# Shaping a minibinder for a Clostridium thioredoxin family protein

How does a small protein grip a surface rich in charged and polar side chains that water already solvates well? That is the problem at this site on a thioredoxin family protein from Clostridium, where arginines, lysines and glutamate mingle with nonpolar groups across helices and loops.

Target sequence: MGIGSFYLARVHGNSKENNEIPTTSKVKILLDINKESLAEKIENKESFLVYIGRPSCPDCRKFTPKLEKKLTDTNKQILYYNTEVRASKKQEMRVYLNSLGIKSVPTIMVVSKGNVEKVYDCSVESQSEEIMNTLGGKIK

Starting binder, 87 residues: QPLTYEQLFFLKAKAFILQMAAAGFDLDDPKQLFTPEIIEIMRQLYKEALAESPDANVPPFDDEPDEPPEEDVKEDLLEFIRKVRNQ

All structures and outcomes described here are predictions from a structural model, plausible but not verified by measurement. Each trial edits the working design, meaning the best binder so far.

## Trial 1: Y46M

Does Y46M, in the binder's second helix, help, hurt or make no difference?

Result: It helps predicted binding, and Met46 joins the working design.

Methionine rests against target Ala87, as tyrosine did. Binder Asp76 now also reaches Ala87, while binder Val58 loses touch with target Asn98. Removing the bulky ring may let neighboring residues settle around the alanine.

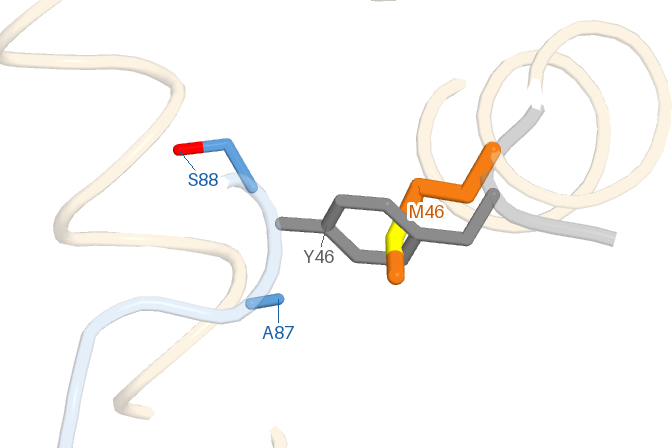
Y46M beside target Ala87 and Ser88, with the old side chain gray, the new one orange and target residues blue. These views use one predicted model apiece and draw its polar contacts as dashes; a bond that most other predictions lack is treated as absent in the text.

## Trial 2: M46I

Does the binder bind the target better with M46I?

Result: Yes, it is predicted to bind better, and Ile46 is carried forward.

Isoleucine only grazes target Ala87, and binder Pro68 loses its contact there. However, binder Tyr5 gains a hydrogen bond to the Ala87 backbone, and binder Asp72 and Glu79 meet target Arg86. The shorter, branched side chain probably acts indirectly, through the fit of other residues.

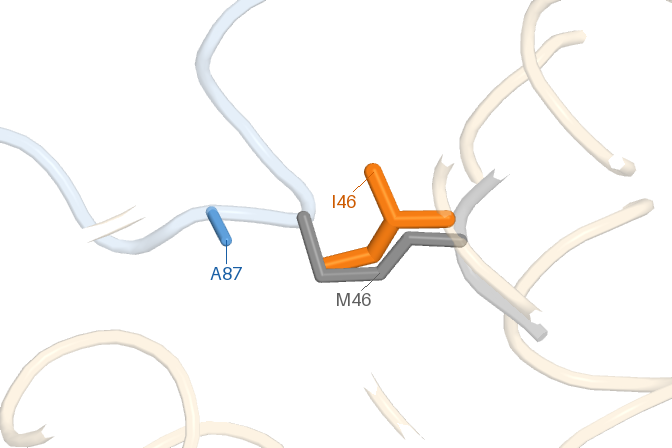
M46I beside target Ala87.

## Trial 3: E75D and F80L

With E75D and F80L in its third helix, does the binder match, exceed or fall short of the working design?

Result: Its predicted binding falls far short, and neither edit is kept.

Binder Asp75 lies against target Arg86, which Glu75 only brushed, but Leu80 loses the contact Phe80 made with target Ser88. In the binder's first helix, Tyr5 moves its hydrogen bond from the backbone of target Ala87 to that of Ser88 and leaves Gln91. Losing the aromatic ring may be responsible, though the edits are not separated here.

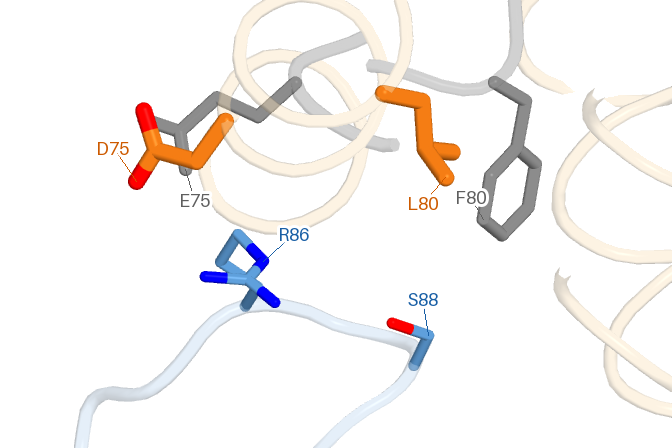
E75D and F80L with target Arg86 and Ser88.

## Trial 4: R43K

Can you tell whether R43K, in the second helix, improves affinity?

Result: No, predicted affinity is steady, so Arg43 stays.

Neither arginine nor lysine makes lasting contact with the target here, and the swap preserves the positive charge.

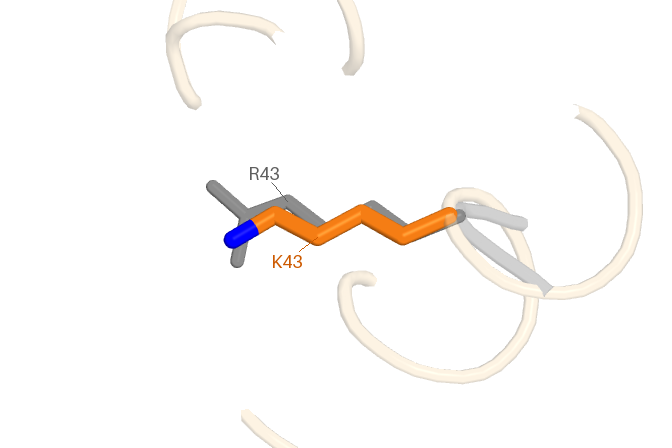
R43K, with no target residue near enough to draw.

## Trial 5: E6W

Does E6W, in the first helix, sacrifice binding strength?

Result: Yes, a great deal of predicted strength is lost, and Glu6 stays.

Binder Glu6 forms a salt bridge with target Lys89, although it also sits near the like charge of target Glu92. The tryptophan variant cannot be placed reliably on the target, so its contacts are unknown. A large ring may be hard to accommodate among these charged side chains.

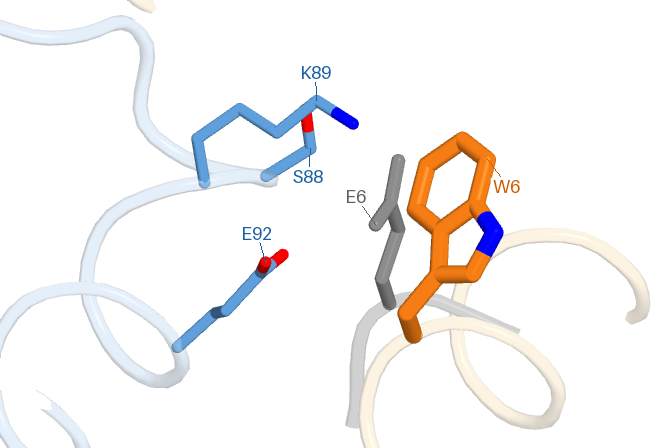
E6W laid onto the earlier design's pose, with target Ser88, Lys89 and Glu92.

## Trial 6: D72Q

With D72Q in the third helix, does the binder still hold the target as well as before?

Result: Yes, just as well in the model. The working design keeps Asp72.

Binder Asp72 touches target Arg86 and lies near the negative charge of target Glu84. Glutamine removes that like-charge pairing, keeps the Arg86 contact and reaches target Val85. These seemingly useful changes bring no clear gain.

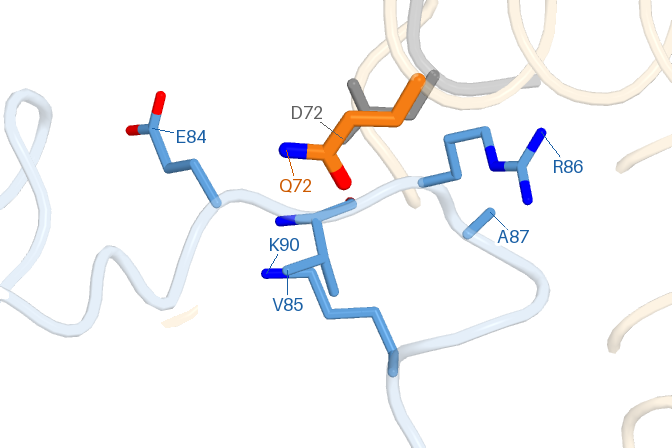
D72Q with target Glu84, Val85, Arg86, Ala87 and Lys90.

## Trial 7: E79K

Is the third-helix charge reversal E79K helpful, harmful or neutral?

Result: It is neutral for predicted binding and is not adopted.

Binder Glu79 can form a salt bridge with target Arg86. Lysine still leans on that arginine but brings like charges together. Perhaps water screens the pair enough that charge matters little here.

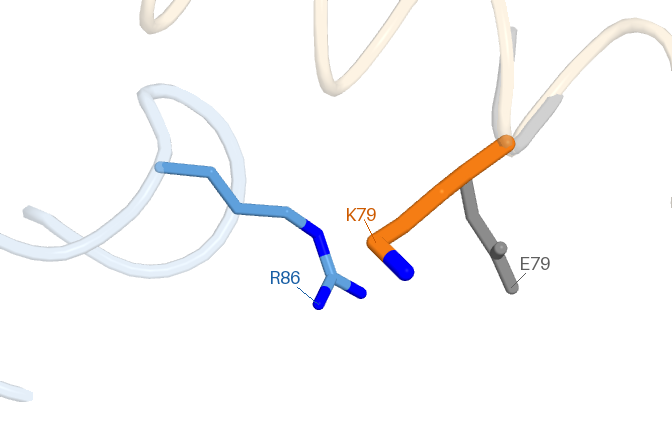
E79K beside target Arg86.

## Trial 8: Y5Q and A56L

Is binding better with Y5Q in the first helix and A56L in the loop after the second?

Result: No, it is predicted to be far worse, and both edits are dropped.

Binder Tyr5 lies across target Ala87, Ser88 and Gln91 and hydrogen bonds to the Ala87 backbone. Of these, Gln5 keeps only Gln91, while its own backbone bonds to target Glu92. Binder Leu56 adds contacts with Gln91 and Glu92 that alanine lacked. Meanwhile, binder Glu6 loses its salt bridge to target Lys89, and binder Asp55 its backbone bond to Gln91. Removing the tyrosine plausibly unseats the helix, but crowding by leucine could also contribute.

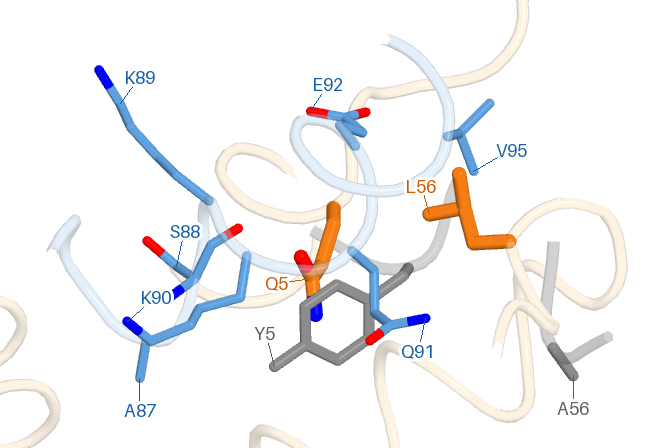
Y5Q and A56L with target Ala87 through Glu92 and Val95.

## Trial 9: D72A

Does the D72A variant retain, exceed or fall short of the working design's binding?

Result: It is predicted to retain it, and Asp72 remains.

Alanine still touches target Arg86, although the binder shifts on the target. Together with D72Q, this suggests that binder position 72 needs neither a charge nor a long side chain.

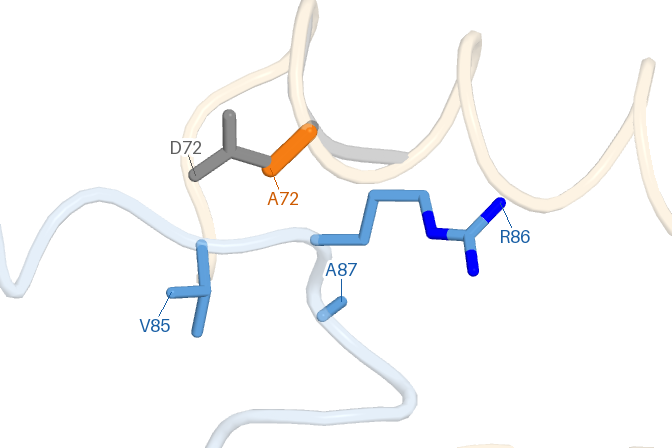
D72A with target Val85, Arg86 and Ala87, the old binder laid onto the new pose.

## Trial 10: P59Q and D62N

Would you say that the loop edits P59Q and D62N improve affinity?

Result: Yes, predicted affinity improves, and both enter the working design.

Binder residue 59 only skims target Arg94, before and after. Binder Asp62 had no stable contact, whereas Asn62 rests on target Ser104, hydrogen bonds to the backbone of target Val105 and uses its own backbone to bond to target Arg54. Binder Phe61, Asp63 and Pro68 gain contacts with target Ile102, Pro58 and Ala87, respectively, though Asp63 loses its salt bridge to Arg54.

A neutral amide can donate hydrogen bonds and sheds water more easily than a carboxylate, which may explain the gain. Removing proline could also relax the loop, so neither edit earns sole credit.

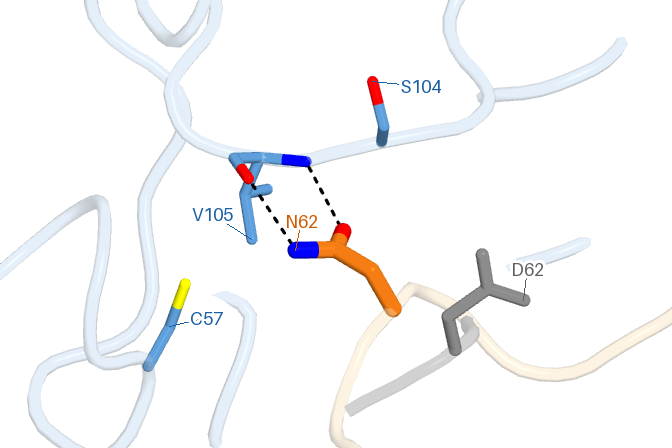
D62N with target Cys57, Ser104 and Val105, the old binder laid onto the new pose.

## Trial 11: D55E and V58L

Do the loop edits D55E and V58L cost binding strength?

Result: Yes, computed strength drops, and the pair is set aside.

Binder Glu55 keeps its backbone bond to target Gln91 but leans on that residue instead of target Val95. Binder Leu58 still touches target Arg94 and Val95, yet lacks the backbone bond Val58 made to Gln91. Binder Pro60 also leaves Arg94. One or both longer side chains may push the loop out of position.

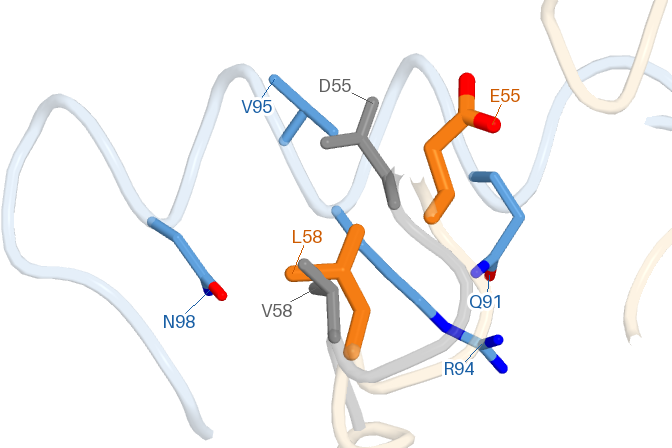
V58L and D55E with target Gln91, Arg94, Val95 and Asn98.

## Trial 12: P30I and P68I

Does the binder hold on as well as before with P30I and P68I, both in loops?

Result: No, it is expected to hold on far less well. Both prolines stay.

Binder Pro68 sits against target Ala87, while binder Pro30 has no regular partner on the target. The variant has no trustworthy bound arrangement, so contacts cannot explain the loss. Proline restricts the backbone, and either one may help maintain the binder's shape.

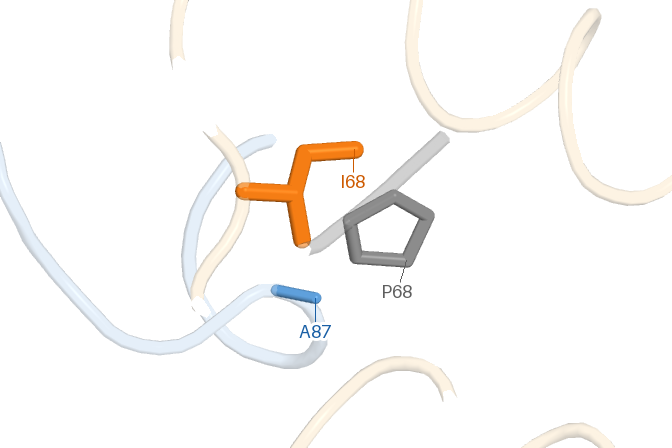
P68I beside target Ala87.

## Trial 13: V58S

How would you rate the loop edit V58S: helpful, harmful or neutral?

Result: It is very harmful to predicted binding, and Val58 is retained.

Serine hydrogen bonds to target Gln91 but gives up valine's backbone bond there and its packing against target Arg94 and Val95. Binder Asp55, Pro60 and Phe61 also lose contact with target Val95, Arg94 and Ile102, respectively. A compact nonpolar side chain here appears to seat much of the loop.

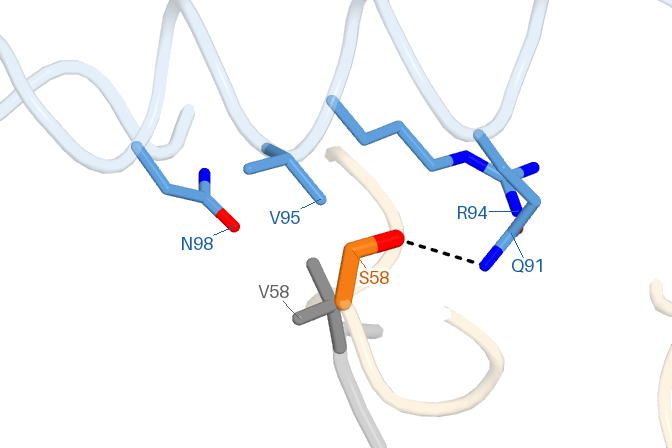
V58S with target Gln91, Arg94, Val95 and Asn98.

## Trial 14: E6Q and E75L

Does the binder do better with E6Q in the first helix and E75L in the third?

Result: No, modelled binding is about the same, and neither edit is taken up.

Binder Gln6 loses the salt bridge and only brushes target Ser88, Lys89 and Glu92. Binder Leu75 meets target Arg86 more fully than glutamate did. Relief of repulsion from Glu92, or the leucine contact, may offset the lost bridge. This hints that tryptophan's trouble at position 6 was mainly bulk.

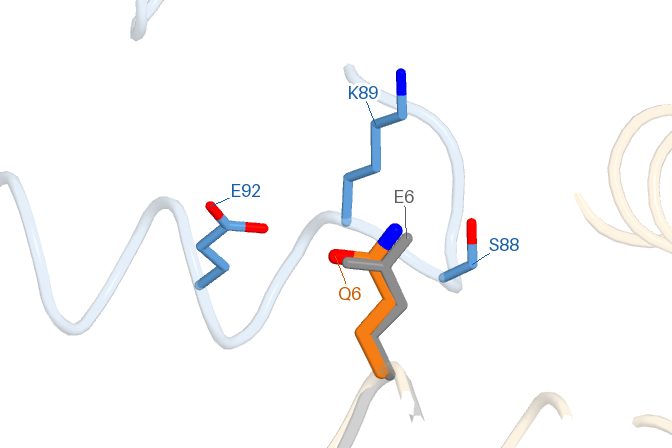
E6Q with target Ser88, Lys89 and Glu92.

## Trial 15: F9L and E79D

With F9L in the first helix and E79D in the third, does binding match, exceed or fall short of the working design's?

Result: Predicted binding matches it, and the working design is unchanged.

Binder Leu9 covers target Ser88 as phenylalanine did, suggesting that the ring is dispensable. Binder Asp79 keeps glutamate's contact with target Arg86 and forms a salt bridge there.

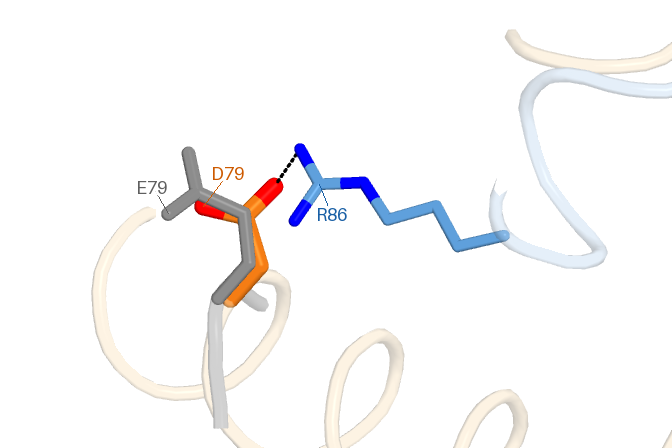
E79D beside target Arg86.

## Trial 16: I46V and F61W

Could you judge whether I46V in the second helix and F61W in the loop improve affinity?

Result: No, predicted affinity drops, so Ile46 and Phe61 stay.

Binder Val46, like isoleucine, scarcely reaches target Ala87. Binder Phe61 nestles among target Arg94, Leu97 and Ile102 through Val105. Tryptophan adds a hydrogen bond to target Asn98 but loses Arg94 and Val105. Binder Asn62 loses its contacts, while binder Asp63 takes up bonds to target Arg54 and Val105. The larger ring probably displaces the loop, though a cost from valine cannot be excluded.

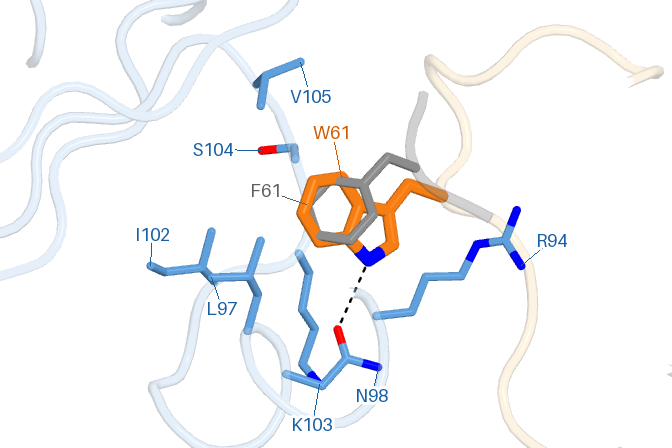
F61W with target Arg94, Leu97, Asn98 and Ile102 through Val105.

## Trial 17: E79D

Does E79D alone sacrifice binding strength?

Result: No, predicted strength is preserved, but without a gain Glu79 stays.

Binder Glu79 rests against target Arg86, and aspartate forms a salt bridge with it. Since lysine is also tolerated, charge pairing here seems to contribute little.

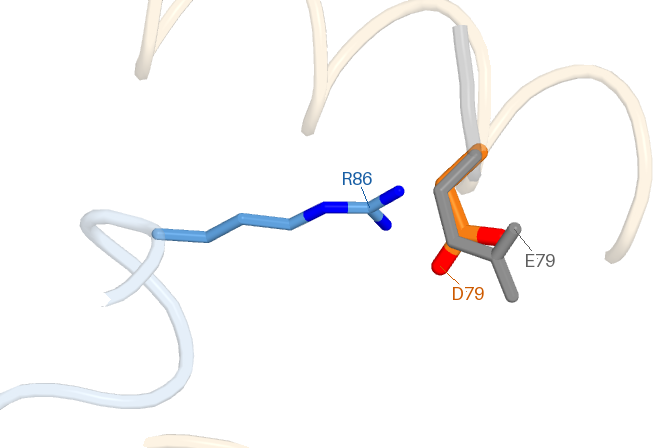
E79D on its own, beside target Arg86.

## What this target wants from a binder

The best design comes from trial 10. It carries Y46I, P59Q and D62N relative to the start and is predicted to bind far better, with a confidently modelled interface.

Final binder: QPLTYEQLFFLKAKAFILQMAAAGFDLDDPKQLFTPEIIEIMRQLIKEALAESPDANVQPFNDEPDEPPEEDVKEDLLEFIRKVRNQ

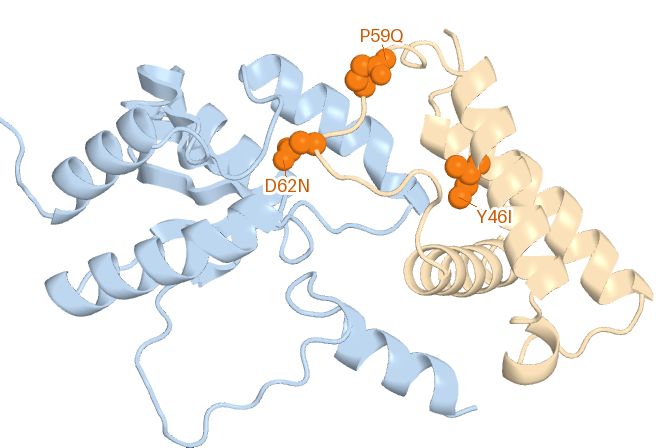
The final complex, with the target pale blue, the binder pale orange and side chains that differ from the start as orange spheres.

The predictions favor a closely fitted binder loop. Compact, nonpolar Val58 lies on target Arg94 and Val95, while the backbones of binder residues 55 and 58 bond to target Gln91. Binder Phe61 fills the patch around target Leu97 and Ile102. Neutral Asn62, tested only alongside Gln59, ties the binder loop to the target backbone at Val105.

Around target Ala87 and Ser88, the favored binder has aromatic Tyr5 and Phe80, hydrogen bonds from Asp76 (never varied), and isoleucine rather than methionine or tyrosine at 46. Binder positions 72 and 79, facing target Arg86, tolerate changes of charge, and position 9 accepts leucine.

The predictions argue against serine at binder position 58 and tryptophan at 6. Less certainly, because the edits came in pairs, they disfavor enlarging binder residues 55, 58 or 61, removing the rings at 5 or 80, and replacing the prolines at 30 and 68.